# Mutating a minibinder against a phage protein of the HK97 gp10 family

Target sequence: MVKVKIEGLEAVTKGLKSKKADMQKVSDLVKKHGAGLSDKTQRNMLSQYRGHFEGNKFVKPTGATRRSSVVQIEDNGLTAKVQPGTKYFPYLEYGTRFMAARPTLGPAFRIEAPLFQEDVKKLIEE

Starting binder sequence: MPSITISFGKISEEEAEELFSEAIELIVEKGLPVRVMLEDGKNQRLAILIKEDDEYYLFQMEEIN

This is the structural model for those sequences.
């Protein structure tokens, strides 16, 4: 079941109609926050993926998941996507029965989302 | 595979009603952009719906598992 939570209604009172929209500005905003999301995810991966012991041997992180977490621009610049490309990324992000979660992408969302919302608000109110 | 997408685009009235159902009345009547957060334990979504000249536009940031 999806729970809907409505926030910030008072903060945004004008639509694109009150300002002449510039699709280049929209694309730049999407690309900016896509890049910000990618950068934050990769920084989180440097922090979270520190290596571990398997018995007596220390196993270093490979860096593969981090290097695969670059932003992909789609839909003529109107979509930015960050999708870590290793098959084992979900287990790193959410953990398993035997391994604690090492969140990277989820926390990046939580930091980037309010920044994106603020920039959308500014764009609408121009 | 988990991903996050940031996007802007036009959506249909039907799509807007599916996403915002109980909030769509406030958007239509008051002309207010609405932020919607979806909480299903693993997914996050920021959605800002804008109605302009009988068209619906959506800014969103969406986490997909």
């Amino acid at each position: 079941m999806v729970k809907v939570k409505i926030e910030g209604l008072e903060a945004v009172t004008k639509g694109l109609k009150s300002k002449k929209a510039d699709m280049q500005k929209v694309s730049d905003l999407v690309k900016k926050h896509g890049a910000g999301l990618s950068d934050k995810t990769q920084r989180n991966m440097l922090s979270q993926y520190r290596g571990h012991f398997e018995g007596n041997k220390f196993v270093k992180p490979t860096g593969a998941t981090r290097r695969s977490s670059v932003v992909q621009i789609e839909d003529n610049g109107l979509t930015a996507k960050v999708q870590p490309g290793t098959k084992y990324f979900p287990y790193l992000e959410y953990g398993t029965r035997f391994m604690a979660a090492r969140p990277t992408l989820g926390p990046a969302f939580r930091i980037e989302a309010p920044l994106f919302q603020e920039d959308v608000k500014k764009l609408i109110e121009e | 595979m988990p991903s996050i997408t940031i996007s802007f685009g036009k959506i249909s009235e039907e799509e807007a009603e599916e996403l915002f159902s109980e909030a769509i009345e406030l958007i239509v009547e008051k002309g207010l952009p609405v932020r919607v957060m979806l909480e299903d334990g693993k997914n996050q979504r920021l959605a800002i719906l804008i109605k302009e000249d009988d068209e619906y536009y959506l800014f969103q940031m969406e986490e997909i598992n």

Every structure and outcome below is a computational prediction, and none has been confirmed by experiment.

## 1. M to N at position 61

The binder's M61, on its fourth strand, rests against the target's helical residues F109, E112, A113 and F116. Is changing it to N predicted to leave binding intact?

Result: No, predicted binding is severely impaired, and the starting design remains the running best.

No reliable bound structure emerges, so there are no new contacts to inspect. A short, polar amide is probably a poor substitute for a flexible, nonpolar chain lying against aromatic rings.

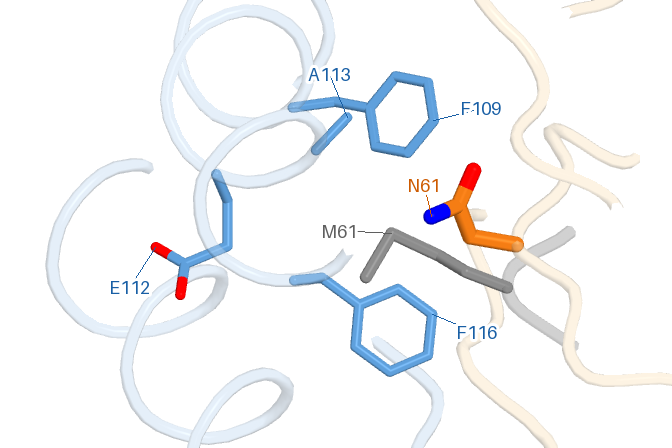
M to N at position 61 beside target F109, E112, A113 and F116, with the old side chain gray, the new one orange and target residues blue. Dashes in these pictures mark polar contacts in a single prediction; only those that persist from model to model count as bonds in the text.

## 2. Q to T at position 60

The binder's Q60, on the same strand, only grazes target F116. Will the target be bound less tightly in the model with T here?

Result: No, about equally tightly, as modelled. The mutation is not kept.

T60 makes the same marginal contact. Neighbors along a strand point in opposite directions, so this side chain probably faces away from the surface that M61 covers.

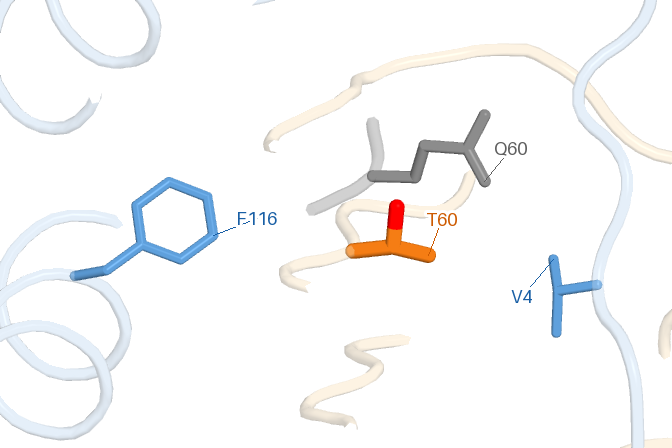
Q to T at position 60, with target V4 and F116.

## 3. I to L at position 4

On the binder's first strand, I4 nestles against target L37, L105 and F109, while its backbone hydrogen-bonds to that of target V82. Compare the L mutant with the running best: which is predicted to bind more tightly?

Result: Neither; the predictions look equivalent, and I4 stays.

L4 keeps the same partners and the backbone pairing. This hydrophobic site seems to accept either branching pattern at this size. Binder Q44 loses its hydrogen bonds to target G106 and R110 at no evident cost.

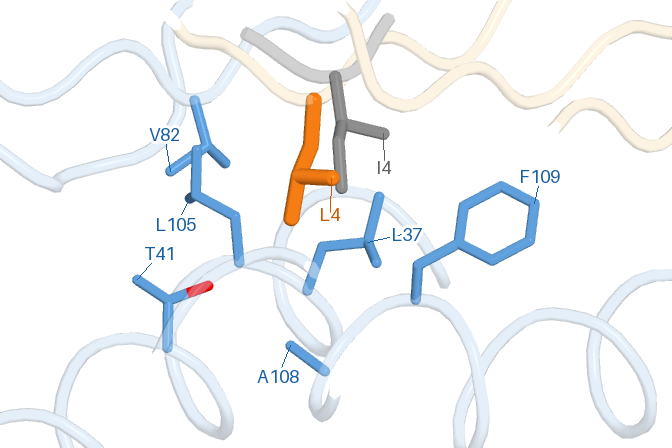
I to L at position 4, among target L37, T41, V82, L105, A108 and F109.

## 4. F to W at position 8

Further along that strand, binder F8 lies against target M23 and V26 and pairs its backbone with target L78. Would the binder be expected to bind better or worse with W?

Result: Neither; predicted binding is similar, so F8 is retained.

W8 preserves those interactions and also lies against target L16 and L78. There appears to be room for a larger ring, but the extra contact brings no clear advantage.

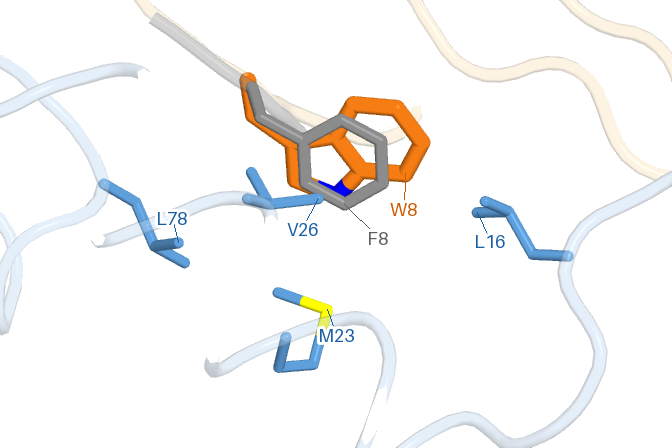
F to W at position 8, with target L16, M23, V26 and L78.

## 5. E to W at position 62

The binder's E62, on the fourth strand, has only slight contact with target F109. What does W here do to the predicted affinity?

Result: Nothing meaningful; predicted affinity holds steady, and the running best is unchanged.

W62 also just brushes F109. A large hydrophobic side chain presumably offers little from a position that hardly reaches the target.

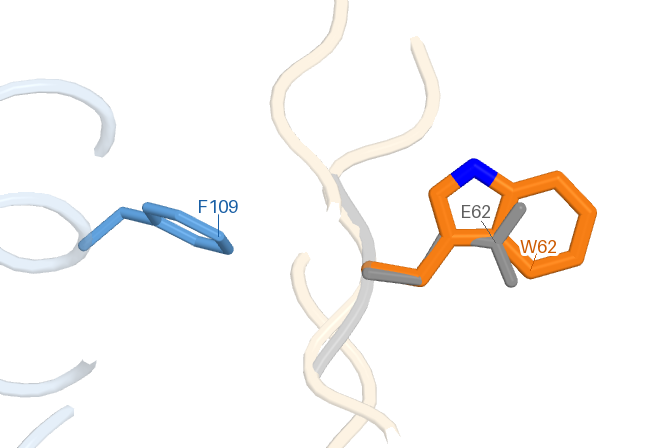
E to W at position 62, near target F109.

## 6. E to H at position 52

On the binder's third strand, E52 leans against L16 and K17 of a target helix. Does H leave binding intact in the model?

Result: Yes, modelled binding is essentially untouched. The mutation is set aside.

H52 keeps L16 and exchanges K17 for target T13. A negative charge does not seem essential here, despite the nearby lysine.

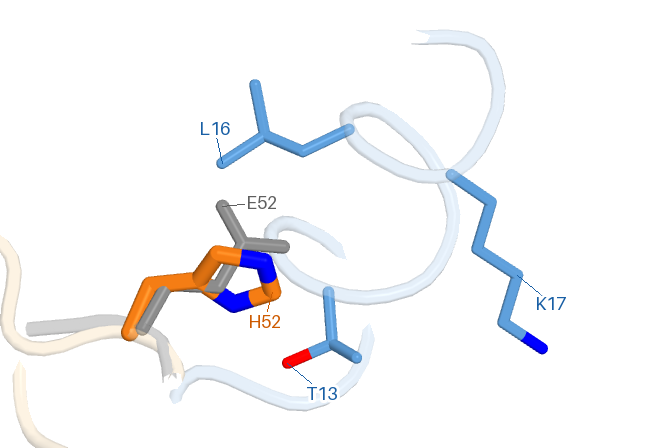
E to H at position 52, with target T13, L16 and K17.

## 7. D to E at position 40

The binder's D40, on the second strand, sits at the fringe of the interface, just reaching target M1. Is the target predicted to be bound less tightly with E here?

Result: No, more tightly, according to the prediction. This mutant becomes the running best.

E40 lightly contacts target V2, K3 and K5. Meanwhile binder A23 and V34 lose contact with target I6, and binder R35 parts from target E7, suggesting that the target's N-terminal strand shifts. The longer acid may suit the nearby lysines, but no salt bridge to them appears, and the contacts do not clearly explain the gain.

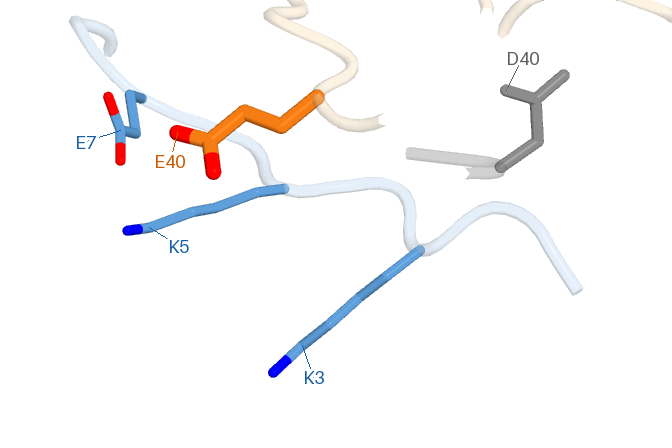
D to E at position 40, with the old binder overlaid on the new pose and target K3, K5 and E7 drawn.

## 8. P to Y at position 2

In the binder's N-terminal loop, P2 sits against target F89, P90 and Y94. Between the Y mutant and the running best, which binds more tightly in the model?

Result: The running best has the tighter predicted binding, so P2 stays.

Y2 keeps F89 but trades P90 and Y94 for target E93 and L105. Binder M1 also loses its backbone hydrogen bond to target Q83. The large ring may fit poorly where compact proline sat.

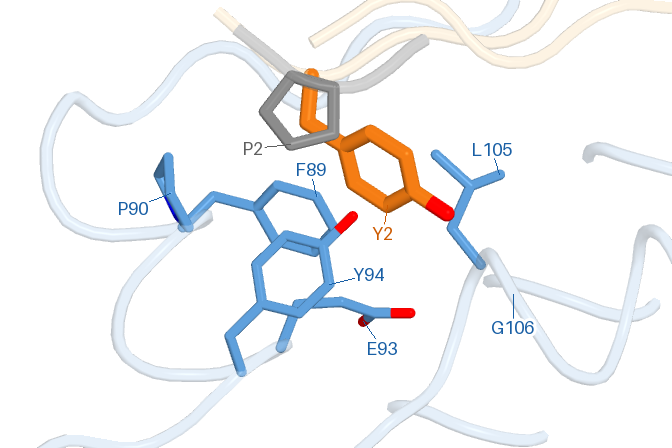
P to Y at position 2, with target F89, P90, E93, Y94, L105 and G106.

## 9. R to A at position 35

The binder's R35, on the second strand, forms a salt bridge with target E7 in the starting design, but in the running best it rests against target L9. Should we expect better or worse binding with A?

Result: Better, in the prediction. A35 joins E40 in the running best.

A35 still touches L9 and gains backbone hydrogen bonding with target E7, while binder P33 pairs with the backbone of target L9. Removing the long, charged side chain probably lets the target's N-terminal segment settle along the binder's strand.

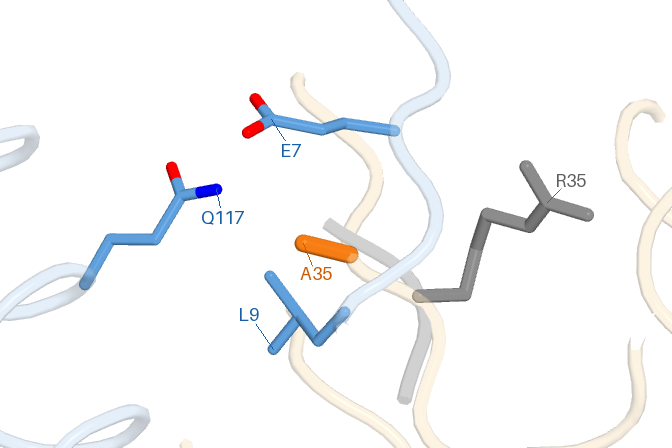
R to A at position 35, with the old binder overlaid on the new pose and target E7, L9 and Q117 drawn.

## 10. E to W at position 52

Binder E52 now touches target L16 and K17 and hydrogen-bonds to the backbone of K17. How does W affect the computed affinity?

Result: It lowers the computed affinity, and E52 is retained.

W52 hydrogen-bonds to the backbone of target L16 instead, and spreads over L16, K19, D22 and M23. Since H was tolerated in an earlier background, bulk is a likelier culprit than lost charge: the indole may push this stretch of the target into a less favorable arrangement.

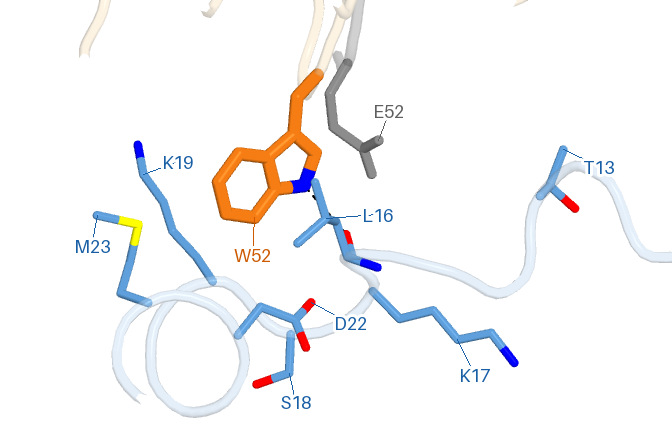
E to W at position 52, with target T13, L16, K17, S18, K19, D22 and M23.

## 11. P to Y at position 2

With A35 in place, binder P2 still contacts target F89, P90 and Y94. In this background, is Y expected to leave binding intact?

Result: No, it impairs predicted binding, and the running best stands.

This time Y2 keeps all of proline's partners, yet binder M1 again loses its hydrogen bond to target Q83 and its contact with P90. Setbacks in both backgrounds suggest that tyrosine is too bulky here, even when it reaches the same residues.

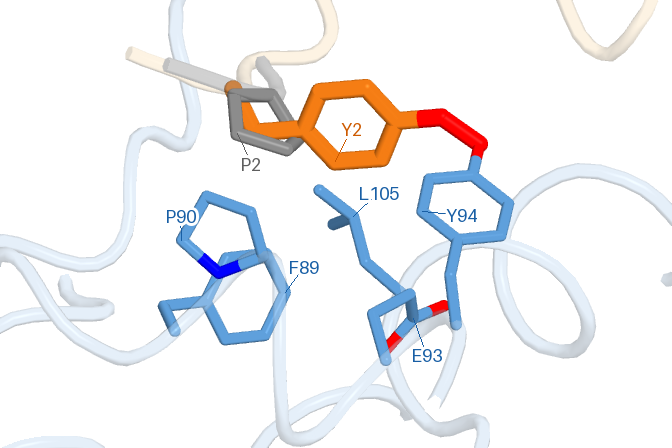
P to Y at position 2, with target F89, P90, E93, Y94 and L105.

## 12. Q to M at position 60

Binder Q60 remains at the margin of target F116. Will modelled binding be looser with M?

Result: No, it is predicted to be about as tight. Q60 stays.

M60 likewise only skims F116. With both polar T and nonpolar M making little difference, this side chain probably contributes little to the interface.

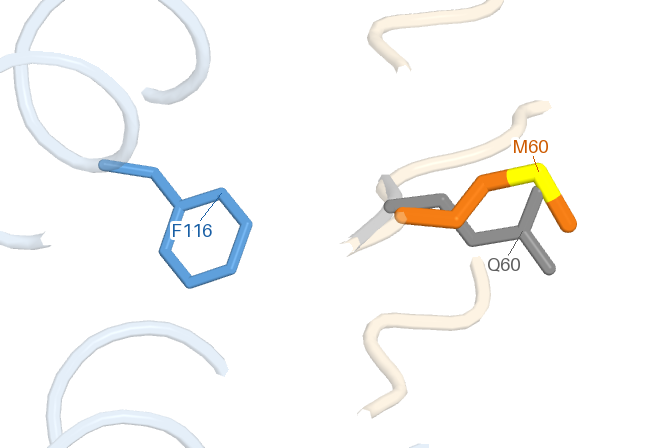
Q to M at position 60, near target F116.

## 13. I to W at position 4

Binder I4 occupies the site lined by target L37, L105 and F109, its backbone paired with V82. Which is expected to hold the target more tightly, the W mutant or the running best?

Result: The running best, by a wide predicted margin. The mutation is discarded.

W4 keeps the backbone pairing, L37 and L105, but loses F109 and presses against target G34, S38, K81 and V82. Given that L was tolerated, the site probably has a size limit that tryptophan exceeds.

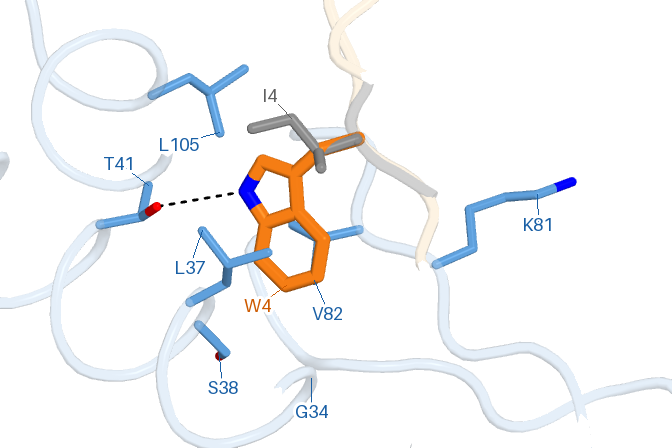
I to W at position 4, among target G34, L37, S38, T41, K81, V82 and L105.

## 14. P to V at position 2

Binder P2 lies against the target's F89, P90 and Y94. Would V make predicted binding better or worse?

Result: Neither; it should be similar in the model. P2 is kept.

The valine touches F89 and P90 but not Y94. Binder M1 loses its Q83 hydrogen bond and P90 contact here too, so those losses alone cannot explain the tyrosine results. Compact size seems to matter more than proline itself.

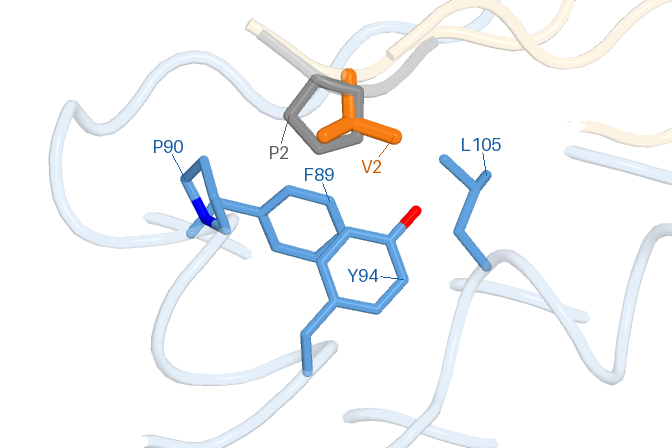
P to V at position 2, with target F89, P90, Y94 and L105.

## 15. E to Y at position 63

The binder's E63, on the fourth strand, touches target F109 and lies near the like charge of target E93. What is Y expected to do to affinity?

Result: Little; predicted affinity is about the same, and E63 stays.

Y63 removes the charge pairing, hydrogen-bonds to target Y94 and contacts L105, G106 and F109. These apparent gains may be offset elsewhere, since binder P33 loses its backbone pairing with target L9.

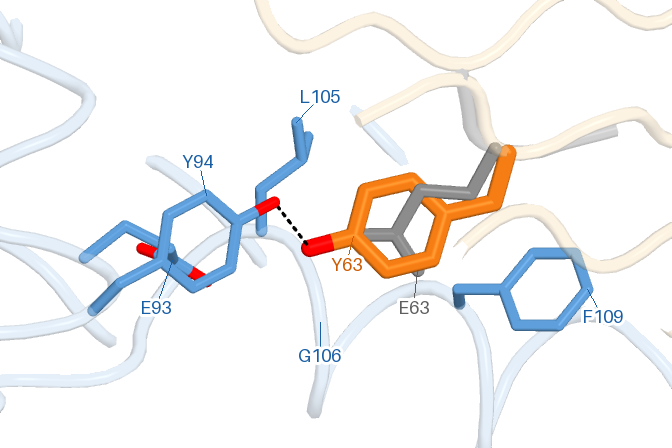
E to Y at position 63, with target E93, Y94, L105, G106 and F109.

## 16. I to V at position 50

On the third strand, binder I50 contacts target L16 and I124. Does predicted binding survive the change to V?

Result: Yes, essentially untouched in the prediction. The running best keeps I50.

The shorter V50 retains I124 but no longer reaches L16. That contact seems dispensable, at least while the position stays hydrophobic.

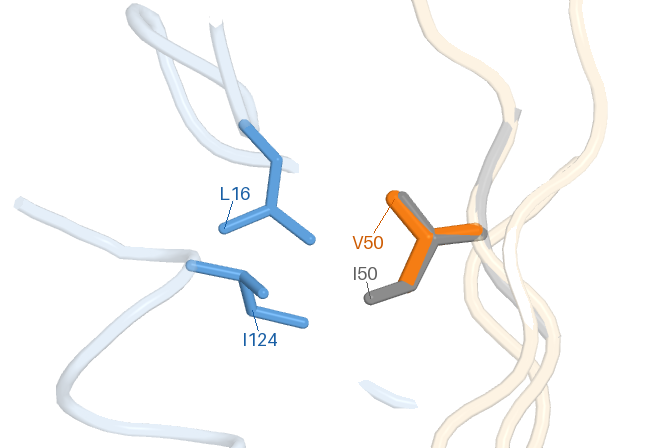
I to V at position 50, with target L16 and I124.

## 17. I to D at position 48

Binder I48, also on the third strand, lies against Q117 and V120 of the target's last helix. Is the target expected to be bound less tightly with D here?

Result: Yes, far less tightly, as predicted. The mutation is not carried forward.

The modelling yields no trustworthy complex. A carboxylate buried against V120 would probably give up its water with little compensation.

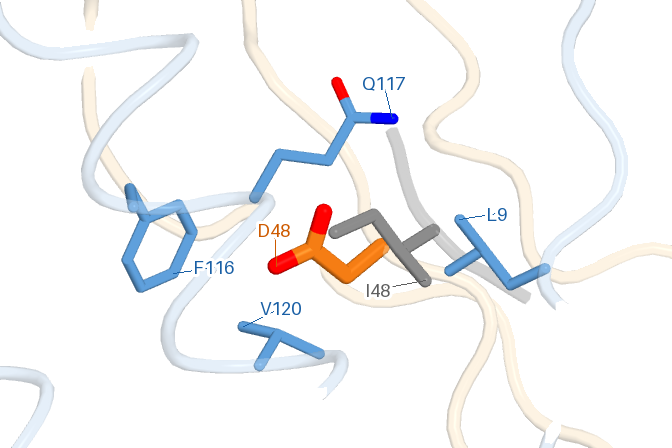
I to D at position 48, with the mutant overlaid on the earlier design's pose and target L9, F116, Q117 and V120 drawn.

## The best design

The best design carries D to E at position 40 and R to A at position 35. It is predicted to bind far better than the starting design, with a confidently modelled interface.

Final binder sequence: MPSITISFGKISEEEAEELFSEAIELIVEKGLPVAVMLEEGKNQRLAILIKEDDEYYLFQMEEIN

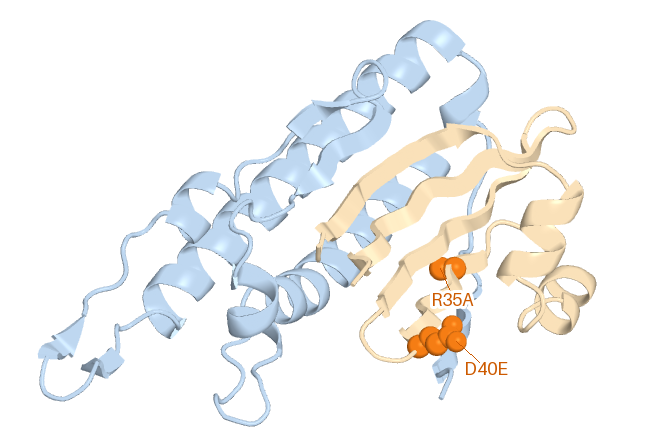
The final complex, with the target pale blue, the binder pale orange and the side chains that differ from the start as orange spheres.

## What this target wants from a binder

The predictions favor a sheet that pairs with the target's backbone on both sides. Binder I4, I6 and F8 pair with target V82, A80 and L78, while binder P33, A35, M37 and E39 pair with target L9, E7, K5 and K3. Along that second edge, the models prefer A to R at position 35 and E to D at position 40.

Between the edges, they favor hydrophobic side chains against the target's helices: a medium aliphatic residue at position 4, I at 48 and M at 61. Position 8 accepts F or W, and position 50 accepts I or V. Binder I6, L46 and F59 also cover these helices, but are untested. Position 2 suits a compact P or V, while the substitutions tried at 60, 62 and 63 make little difference.

The predictions argue most strongly against short polar or charged residues at 48 and 61 and against W at 4, and also against Y at 2 and W at 52. Reaching more target residues does not by itself improve predicted binding.